A binder for this site on the RES domain-containing protein from Desulfoluna had to cover a largely nonpolar patch of short helices and loops, rich in leucine and alanine, while accommodating the acidic and polar groups around it. Every structure and every change in binding described here came from a computational model, and none was observed experimentally.

Target sequence: MITLYRITSRRFGRDAAEAFSGDGARLYPGRWNSGGTPVVYTAETLSLAMLEMLVHLDEAMLAQRYVYFTLEVPDASVISLSPLLLPEGWASYPAPSATRQLGDAWLLAGEFLALKVPSALNPVEHTFLINPSHPDFSHCTVSGPISFVFDERLKDRT

Starting 85-residue minibinder: QTKEEKLEELGAKAFEELFKDFEEKYGDDDDDDDDDDLFGFSGFLELAKAFFKKNPRKKLGIMFWLEAHPDTPEAKALIKAIRSQ

Predicted structure:
Amino acid sequence: MITLYRITSRRFGRDAAEAFSGDGARLYPGRWNSGGTPVVYTAETLSLAMLEMLVHLDEAMLAQRYVYFTLEVPDASVISLSPLLLPEGWASYPAPSATRQLGDAWLLAGEFLALKVPSALNPVEHTFLINPSHPDFSHCTVSGPISFVFDERLKDRT
Amino acid sequence: QTKEEKLEELGAKAFEELFKDFEEKYGDDDDDDDDDDLFGFSGFLELAKAFFKKNPRKKLGIMFWLEAHPDTPEAKALIKAIRSQ
């Protein structure tokens, strides 16, 4: 079992069904998907999940309340992206089309619950894409929501 | 037989199918001609894109196959095509 982390706003991710619906990335695609199909981004650690949010949040949003969930997935349900296939500029902003095409292949093939890829923010750690429509999702254990707020010192940068 | 082994076998077959399609479309017996600009990497890239769009499971299988068999000229061309899409 691998433990993964997902942060949502308290207002929109109050239960597991909302947090793991995949609607957010379906409408607003990430680095590894083109949109139109539900997919969920999770992080290998809670700290990575927080870092992924921090790069997009302004000071006012940092003061809000958030929740996190844990998702436990079977190891056998995960495919890792081979380093041989990692595109040139995969970590760039904006994200290249090649990373979207690779995620789309995994998602549309429907063979594995999860795709493990490096994090653009910390490549030593990983982002896991989850297909919420995959039958193996019923074998995952979801815990949460657990409330938190970002540390006050993150708001007072000088 | 594991899911991974089944996908790798699918990948081997799909790899052959893709390159057979490429040879049939662009692979004249005269493709050893140094002046043949119809047989460029651009043409291969477009054929691979179309093949993968129609066949996401075959694309996934090919990704497994390439990880195990990366070193042939054909494998290297396809890796380059995947990385540049």
């Amino acid at each position: 079992m691998i433990t993964l982390y997902r942060i949502t706003s308290r207002r929109f991710g109050r239960d597991a069904a909302e947090a793991f619906s995949g609607d957010g990335a379906r409408l607003y695609p990430g680095r590894w998907n083109s949109g139109g199909t539900p997919v969920v981004y999770t992080a290998e650690t809670l700290s990575l999940a927080m870092l992924e949010m921090l790069v997009h949040l302004d000071e006012a949003m940092l003061a809000q309340r958030y929740v996190y969930f844990t998702l436990e997935v079977p190891d056998a349900s995960v495919i890792s992206l081979s380093p041989l296939l990692l595109p040139e500029g995969w970590a760039s902003y904006p994200a290249p089309s090649a990373t979207r095409q690779l995620g789309d292949a995994w998602l549309l093939a429907g063979e594995f619950l999860a795709l493990k890829v490096p994090s653009a923010l910390n490549p030593v750690e990983h982002t896991f894409l989850i297909n919420p429509s995959h039958p193996d999702f019923s074998h995952c254990t979801v815990s949460g929501p657990i409330s938190f707020v970002f540390d006050e010192r993150l708001k007072d940068r000088t | 037989q594991t899911k991974e082994e089944k996908l790798e076998e699918l990948g081997a077959k799909a790899f052959e199918e893709l390159f057979k399609d490429f040879e049939e479309k662009y692979g004249d017996d005269d493709d050893d001609d140094d002046d043949d600009d119809l047989f460029g990497f651009s043409g291969f890239l477009e054929l691979a894109k179309a093949f993968f769009k129609k066949n996401p499971r075959k694309k996934l299988g090919i990704m497994f196959w390439l990880e195990a068999h990366p070193d042939t000229p054909e494998a290297k061309a396809l890796i380059k095509a995947i990385r540049s899409q």

The binder's third helix lay across the patch, its first helix met target E111 and F112, and its fourth helix and tail reached target L85 through S97. Each mutant was compared with the parent sequence, meaning the best design up to that point. Mutations always refer to binder residues.

F64->P sent computed binding sharply down. The phenylalanine had rested against target I79 and F112, and the mutant could not be placed reliably on the target. Proline lacks a backbone NH and probably distorted the third helix, besides removing the aromatic ring.

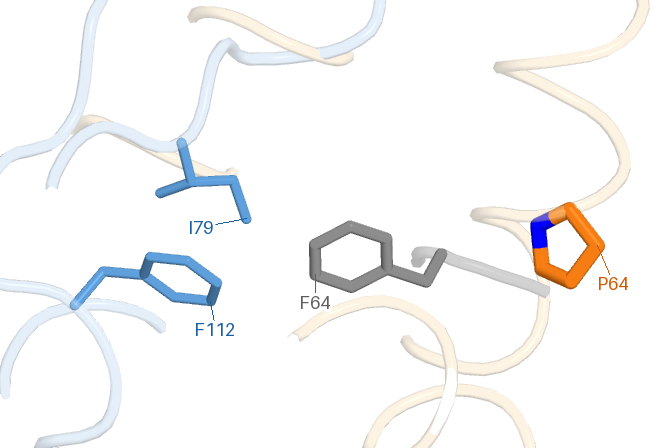
F64->P overlaid on the parent's pose near target I79 and F112, with the old side chain gray, the new one orange and target residues blue. Throughout, dashed lines are the polar contacts of just the one model drawn; the text goes by what most predictions agree on, which may be fewer bonds.

E4->K was predicted to be highly advantageous and became the parent sequence. The glutamate in the first helix had packed against target F112, which the lysine only grazed, while binder I82 gained contact with target L102. The benefit may have been electrostatic, since a negative charge on a very acidic binder became positive in the neighborhood of target E111.

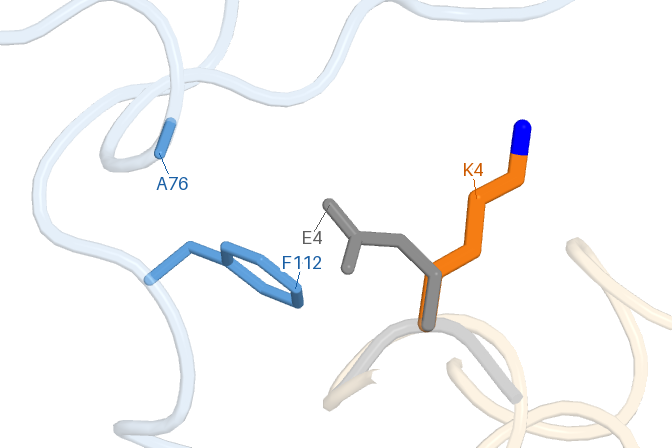
E4->K with target A76 and F112.

With K49->R, computed binding fell steeply. Neither side chain at this second-helix position held a lasting contact with the target, and the charge was unchanged. Binder I82 lost its contact with target L102, but how the mutation caused this was unclear.

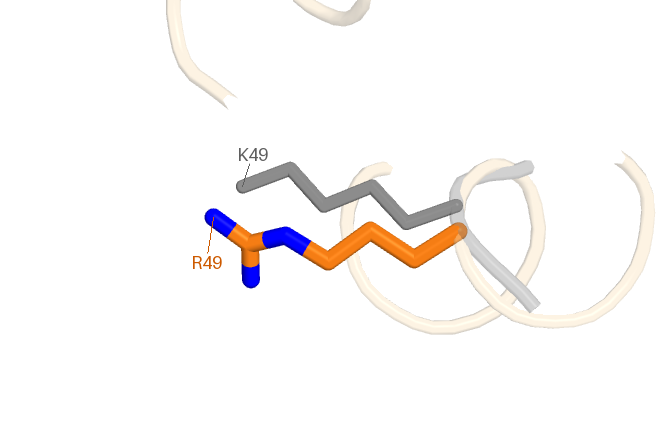
K49->R, with no target residue near enough to show.

K3->V/F64->W/E67->N was predicted to be severely damaging, leaving no trustworthy model of the complex. K3 had hydrogen-bonded to the backbone of target E111 and packed against E111 and F112, F64 had covered target I79 and F112, and E67 had touched target S82. Valine cannot make a side-chain hydrogen bond and tryptophan needs extra room, but the effects could not be separated.

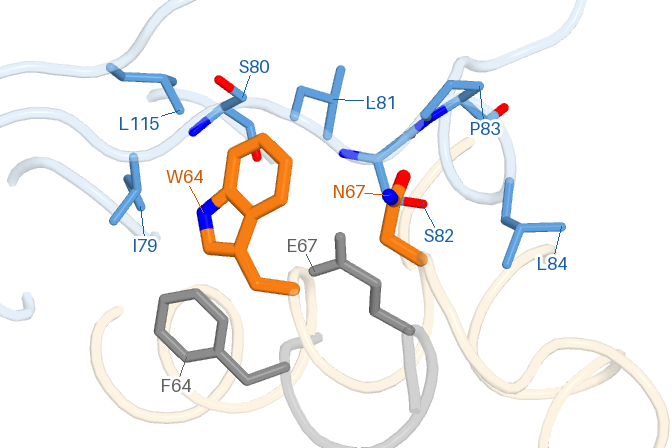
F64->W/E67->N overlaid on the parent's pose, near target I79, S82 and L84.

Q85->L lowered computed binding greatly. The binder's last residue kept its backbone hydrogen bond to target S97 and added another to Q101, so the contacts did not account for the decline.

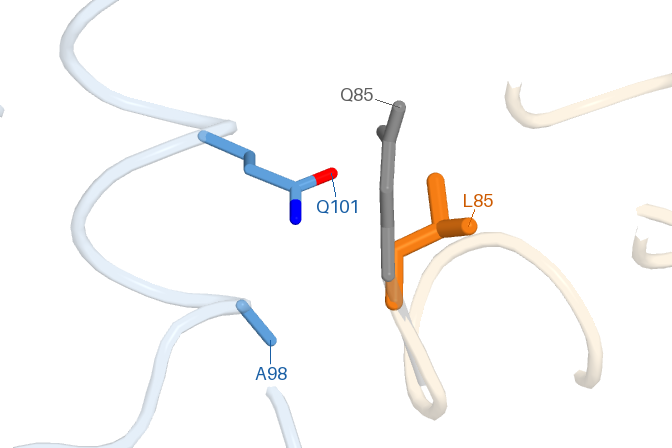
Q85->L beside target A98 and Q101.

For I79->F, the prediction was a large loss of binding, with no dependable pose. This fourth-helix isoleucine had packed against target L85, and a broad, rigid ring may have fitted poorly in the space that its branched side chain filled.

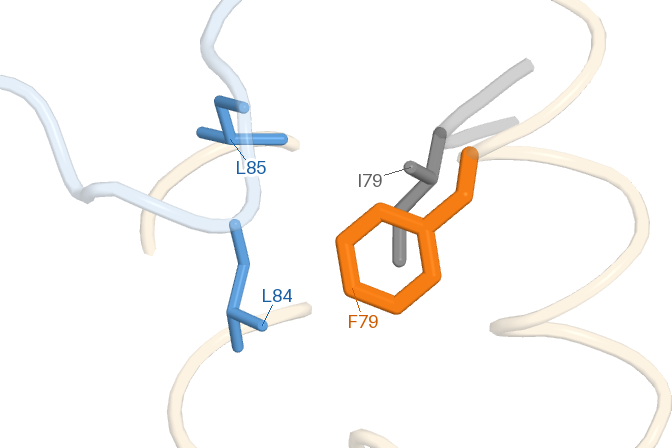
I79->F near target L84 and L85.

K4->E/E67->D/Q85->L drove computed binding far down, and the binder's position became uncertain. The mutant restored the acid near target F112, shortened the side chain touching target S82, and replaced the glutamine whose backbone bonded to target S97. The mutations at 4 and 85 had each already been the less favorable choice, so little could be learned about aspartate at 67.

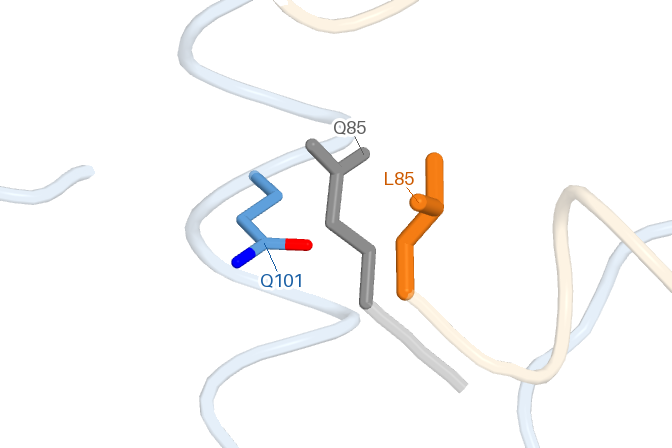
Q85->L from the triple mutant, beside target Q101.

K59->A/L60->F/L66->F was predicted to do heavy damage and gave no credible docked arrangement. In the parent sequence, K59 lay against target A105, L60 against A109, E111 and F112, and L66 just brushed target L84 and L85. Trimming one side chain and enlarging two probably spoiled the fit of the third helix.

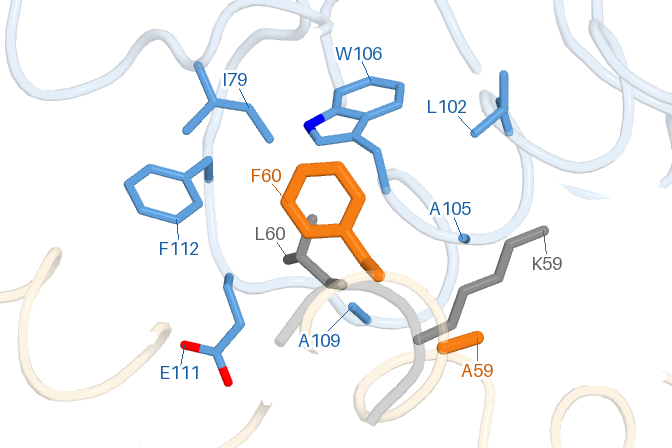
K59->A/L60->F overlaid on the parent's pose, near target A105, A109, E111 and F112.

L66->M also brought a steep drop in computed binding, without a well-defined complex. The leucine's marginal contact with target L84 and L85 hardly explained this. It may have supported the binder's own fold in a way that flexible methionine could not.

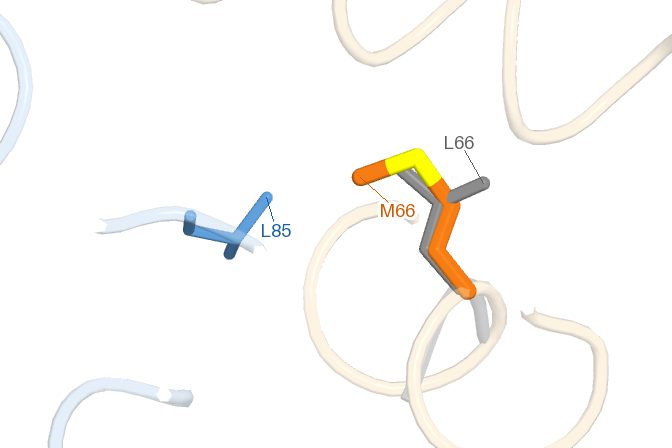
L66->M near target L85.

L60->F by itself was predicted to be very damaging. The leucine's packing against target A109, E111 and F112 gave way to an unreliable pose, suggesting a pocket too tight for a ring. This mutation could have been enough to explain the earlier triple mutant that contained it.

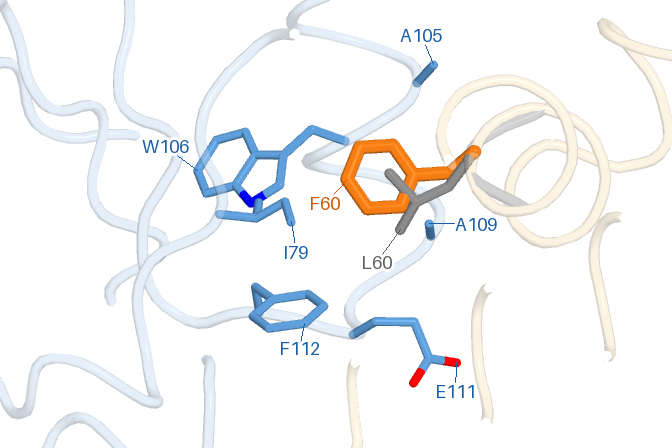
L60->F among target I79, A109, E111 and F112.

Computed binding went down sharply for P56->M/E67->D/I79->S, which the model could not dock with confidence. P56 had touched target L108, E67 target S82, and binder I79 target L85. Serine gave up a nonpolar surface, and losing proline may have loosened the start of the third helix, though neither was tested alone.

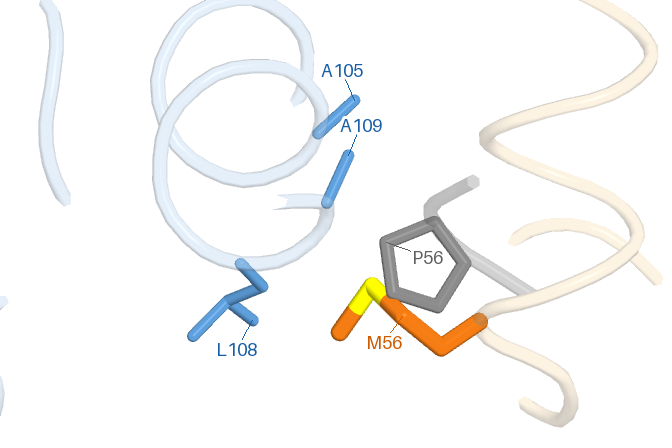
P56->M overlaid on the parent's pose, near target A105, L108 and A109.

K3->S/R83->E/Q85->F carried a large predicted penalty and yielded no convincing pose. It altered both ends of the interface: K3 at target E111 and F112, and the R83 and Q85 pair at the far edge. R83 had packed on target L85 and P87 and hydrogen-bonded to the backbone of L86, while Q85 bonded to target S97. Glutamate near target E88 may have added repulsion, but no single cause was isolated.

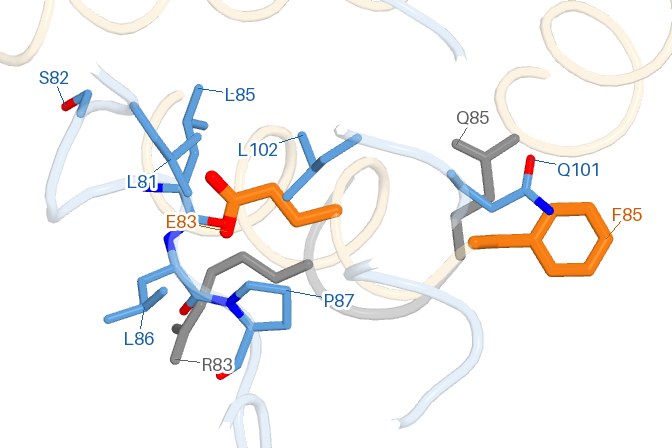
R83->E/Q85->F overlaid on the parent's pose, near target L85, L86, P87 and Q101.

D32->S/K59->F/F64->I raised computed binding and became the new parent sequence, retaining K4. F59 reached target L102 as well as A105, plausibly suiting that nonpolar surface better than a charged lysine. I64 kept contact with target I79 but gave up F112, and binder Q85 gained packing against target A98. Position 32, in the acidic loop, had no stable target contact in either form. The gain could be credited only to the combination.

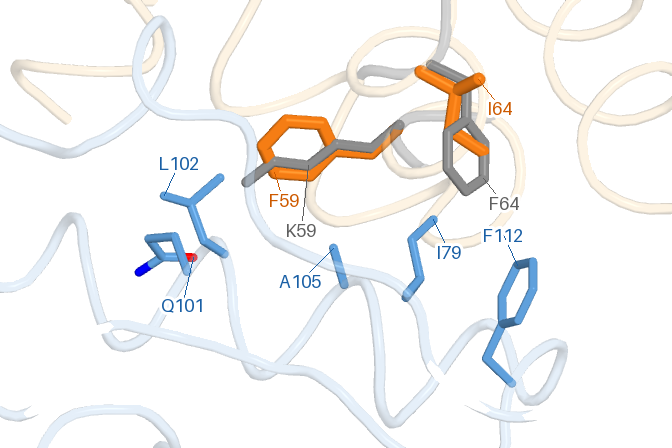
K59->F/F64->I with target I79, L102, A105 and F112.

D28->I/K58->A/L66->I was predicted to be strongly damaging. Positions 28 and 58 stayed clear of the target, while I66 packed on target L85 more firmly than leucine had. Binder P56 and R57 gained contacts with target A105 and A109, respectively, but R57 stopped packing on target E111 and binder P70 left target L84. The third helix had apparently shifted, exchanging useful contacts for poorer ones.

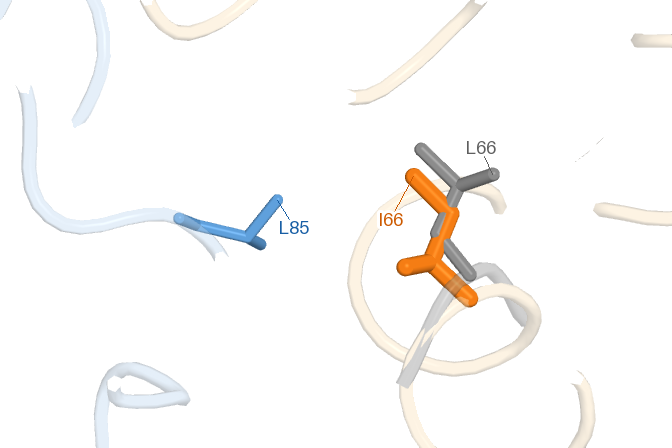
L66->I beside target L85.

After G43->L, computed binding was much lower. This second-helix position made no persistent target contact before or after, yet binder P70 lost target L84, R83 lost a backbone hydrogen bond with target E88, and Q85 lost target A98. A bulky side chain in place of glycine may have disturbed the binder's internal packing.

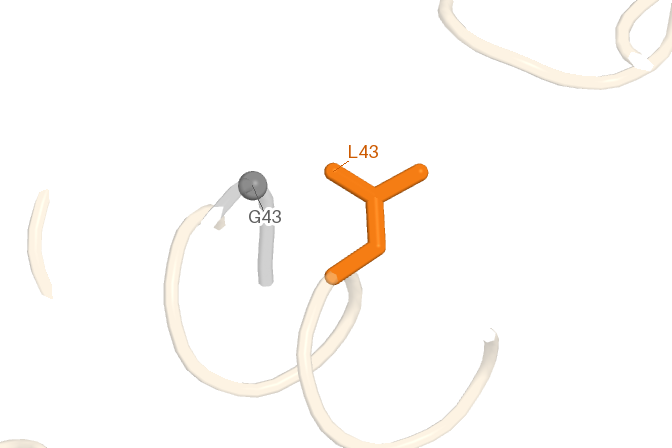
G43->L with the old binder overlaid on the new pose and no target residue in range.

Q85->L, made in the current parent sequence, was predicted to be tolerated, with essentially no change, and was not kept. Both side chains packed against target A98 and Q101, and the leucine mutant added a backbone hydrogen bond to Q101 alongside the one to S97. Given its earlier large penalty, the mutation's effect seemed to depend on the surrounding sequence.

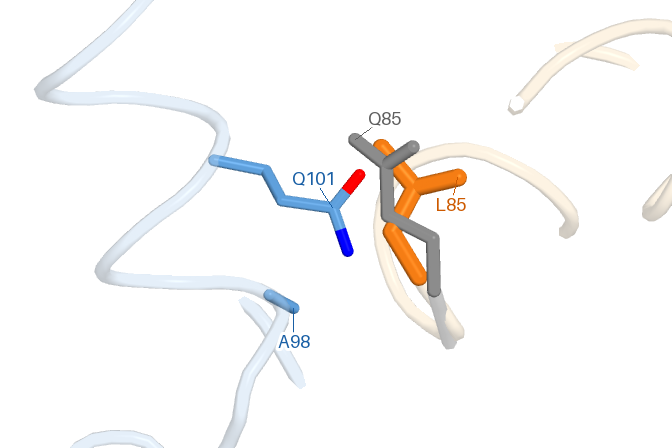
Q85->L with target A98 and Q101.

K3->A/F59->L/M63->I cut computed binding severely. A3 lost the hydrogen bond to target E111 and scarcely reached E111 or F112, and binder L60 lost its contacts with both. L59 kept target A105 but no longer reached L102, whereas I63 preserved methionine's contacts with target L85 and L102. The shorter side chains at 3 and 59 were the likelier causes, though this was not established.

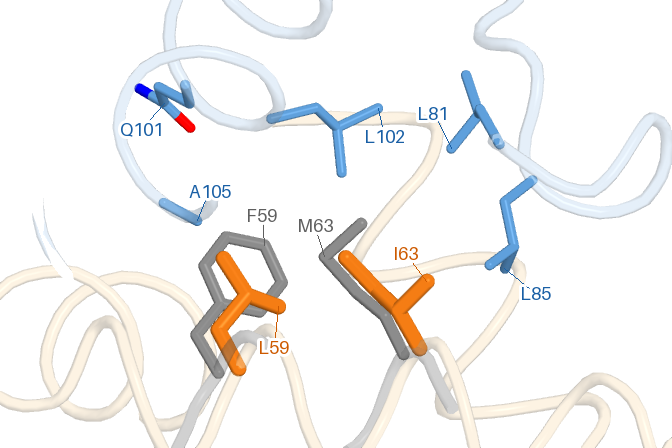
F59->L/M63->I near target L85, L102 and A105.

The best design overall carried E4->K/D32->S/K59->F/F64->I. It had a confidently modelled interface and was predicted to bind far better than the starting design.

Final sequence: QTKKEKLEELGAKAFEELFKDFEEKYGDDDDSDDDDDLFGFSGFLELAKAFFKKNPRKFLGIMIWLEAHPDTPEAKALIKAIRSQ

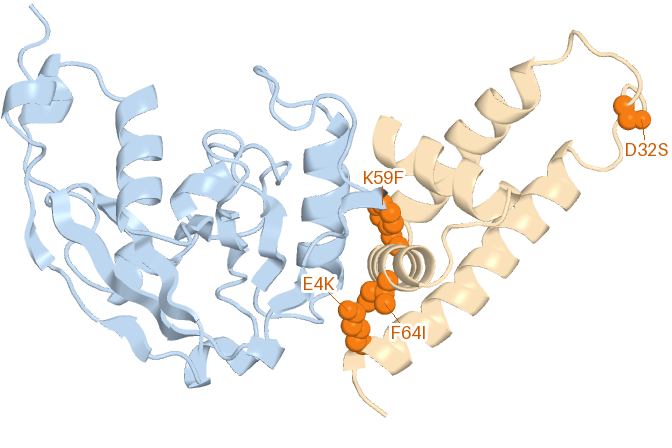
The final complex, with the target pale blue, the binder pale orange and side chains differing from the start as orange spheres.

Overall, the predictions favored a closely fitted nonpolar face on the third helix: F59 over target L102 and A105, L60 against A109, E111 and F112, M63 on L85 and L102, and I64 on target I79. Binder I79 and I82 completed the aliphatic cover of target L85. At the edges, the favored design used long basic side chains, with K3 bonding to the backbone of target E111, R57 forming a salt bridge with it, and R83 bonding to the backbone of target L86. Lysine was preferred to glutamate at binder position 4.

The predictions argued against proline at 64, phenylalanine at 60 or 79, and replacing L66, while leucine at 85 offered no gain. They also favored leaving G43 and K49 alone, since even mutations away from the target could greatly weaken computed binding.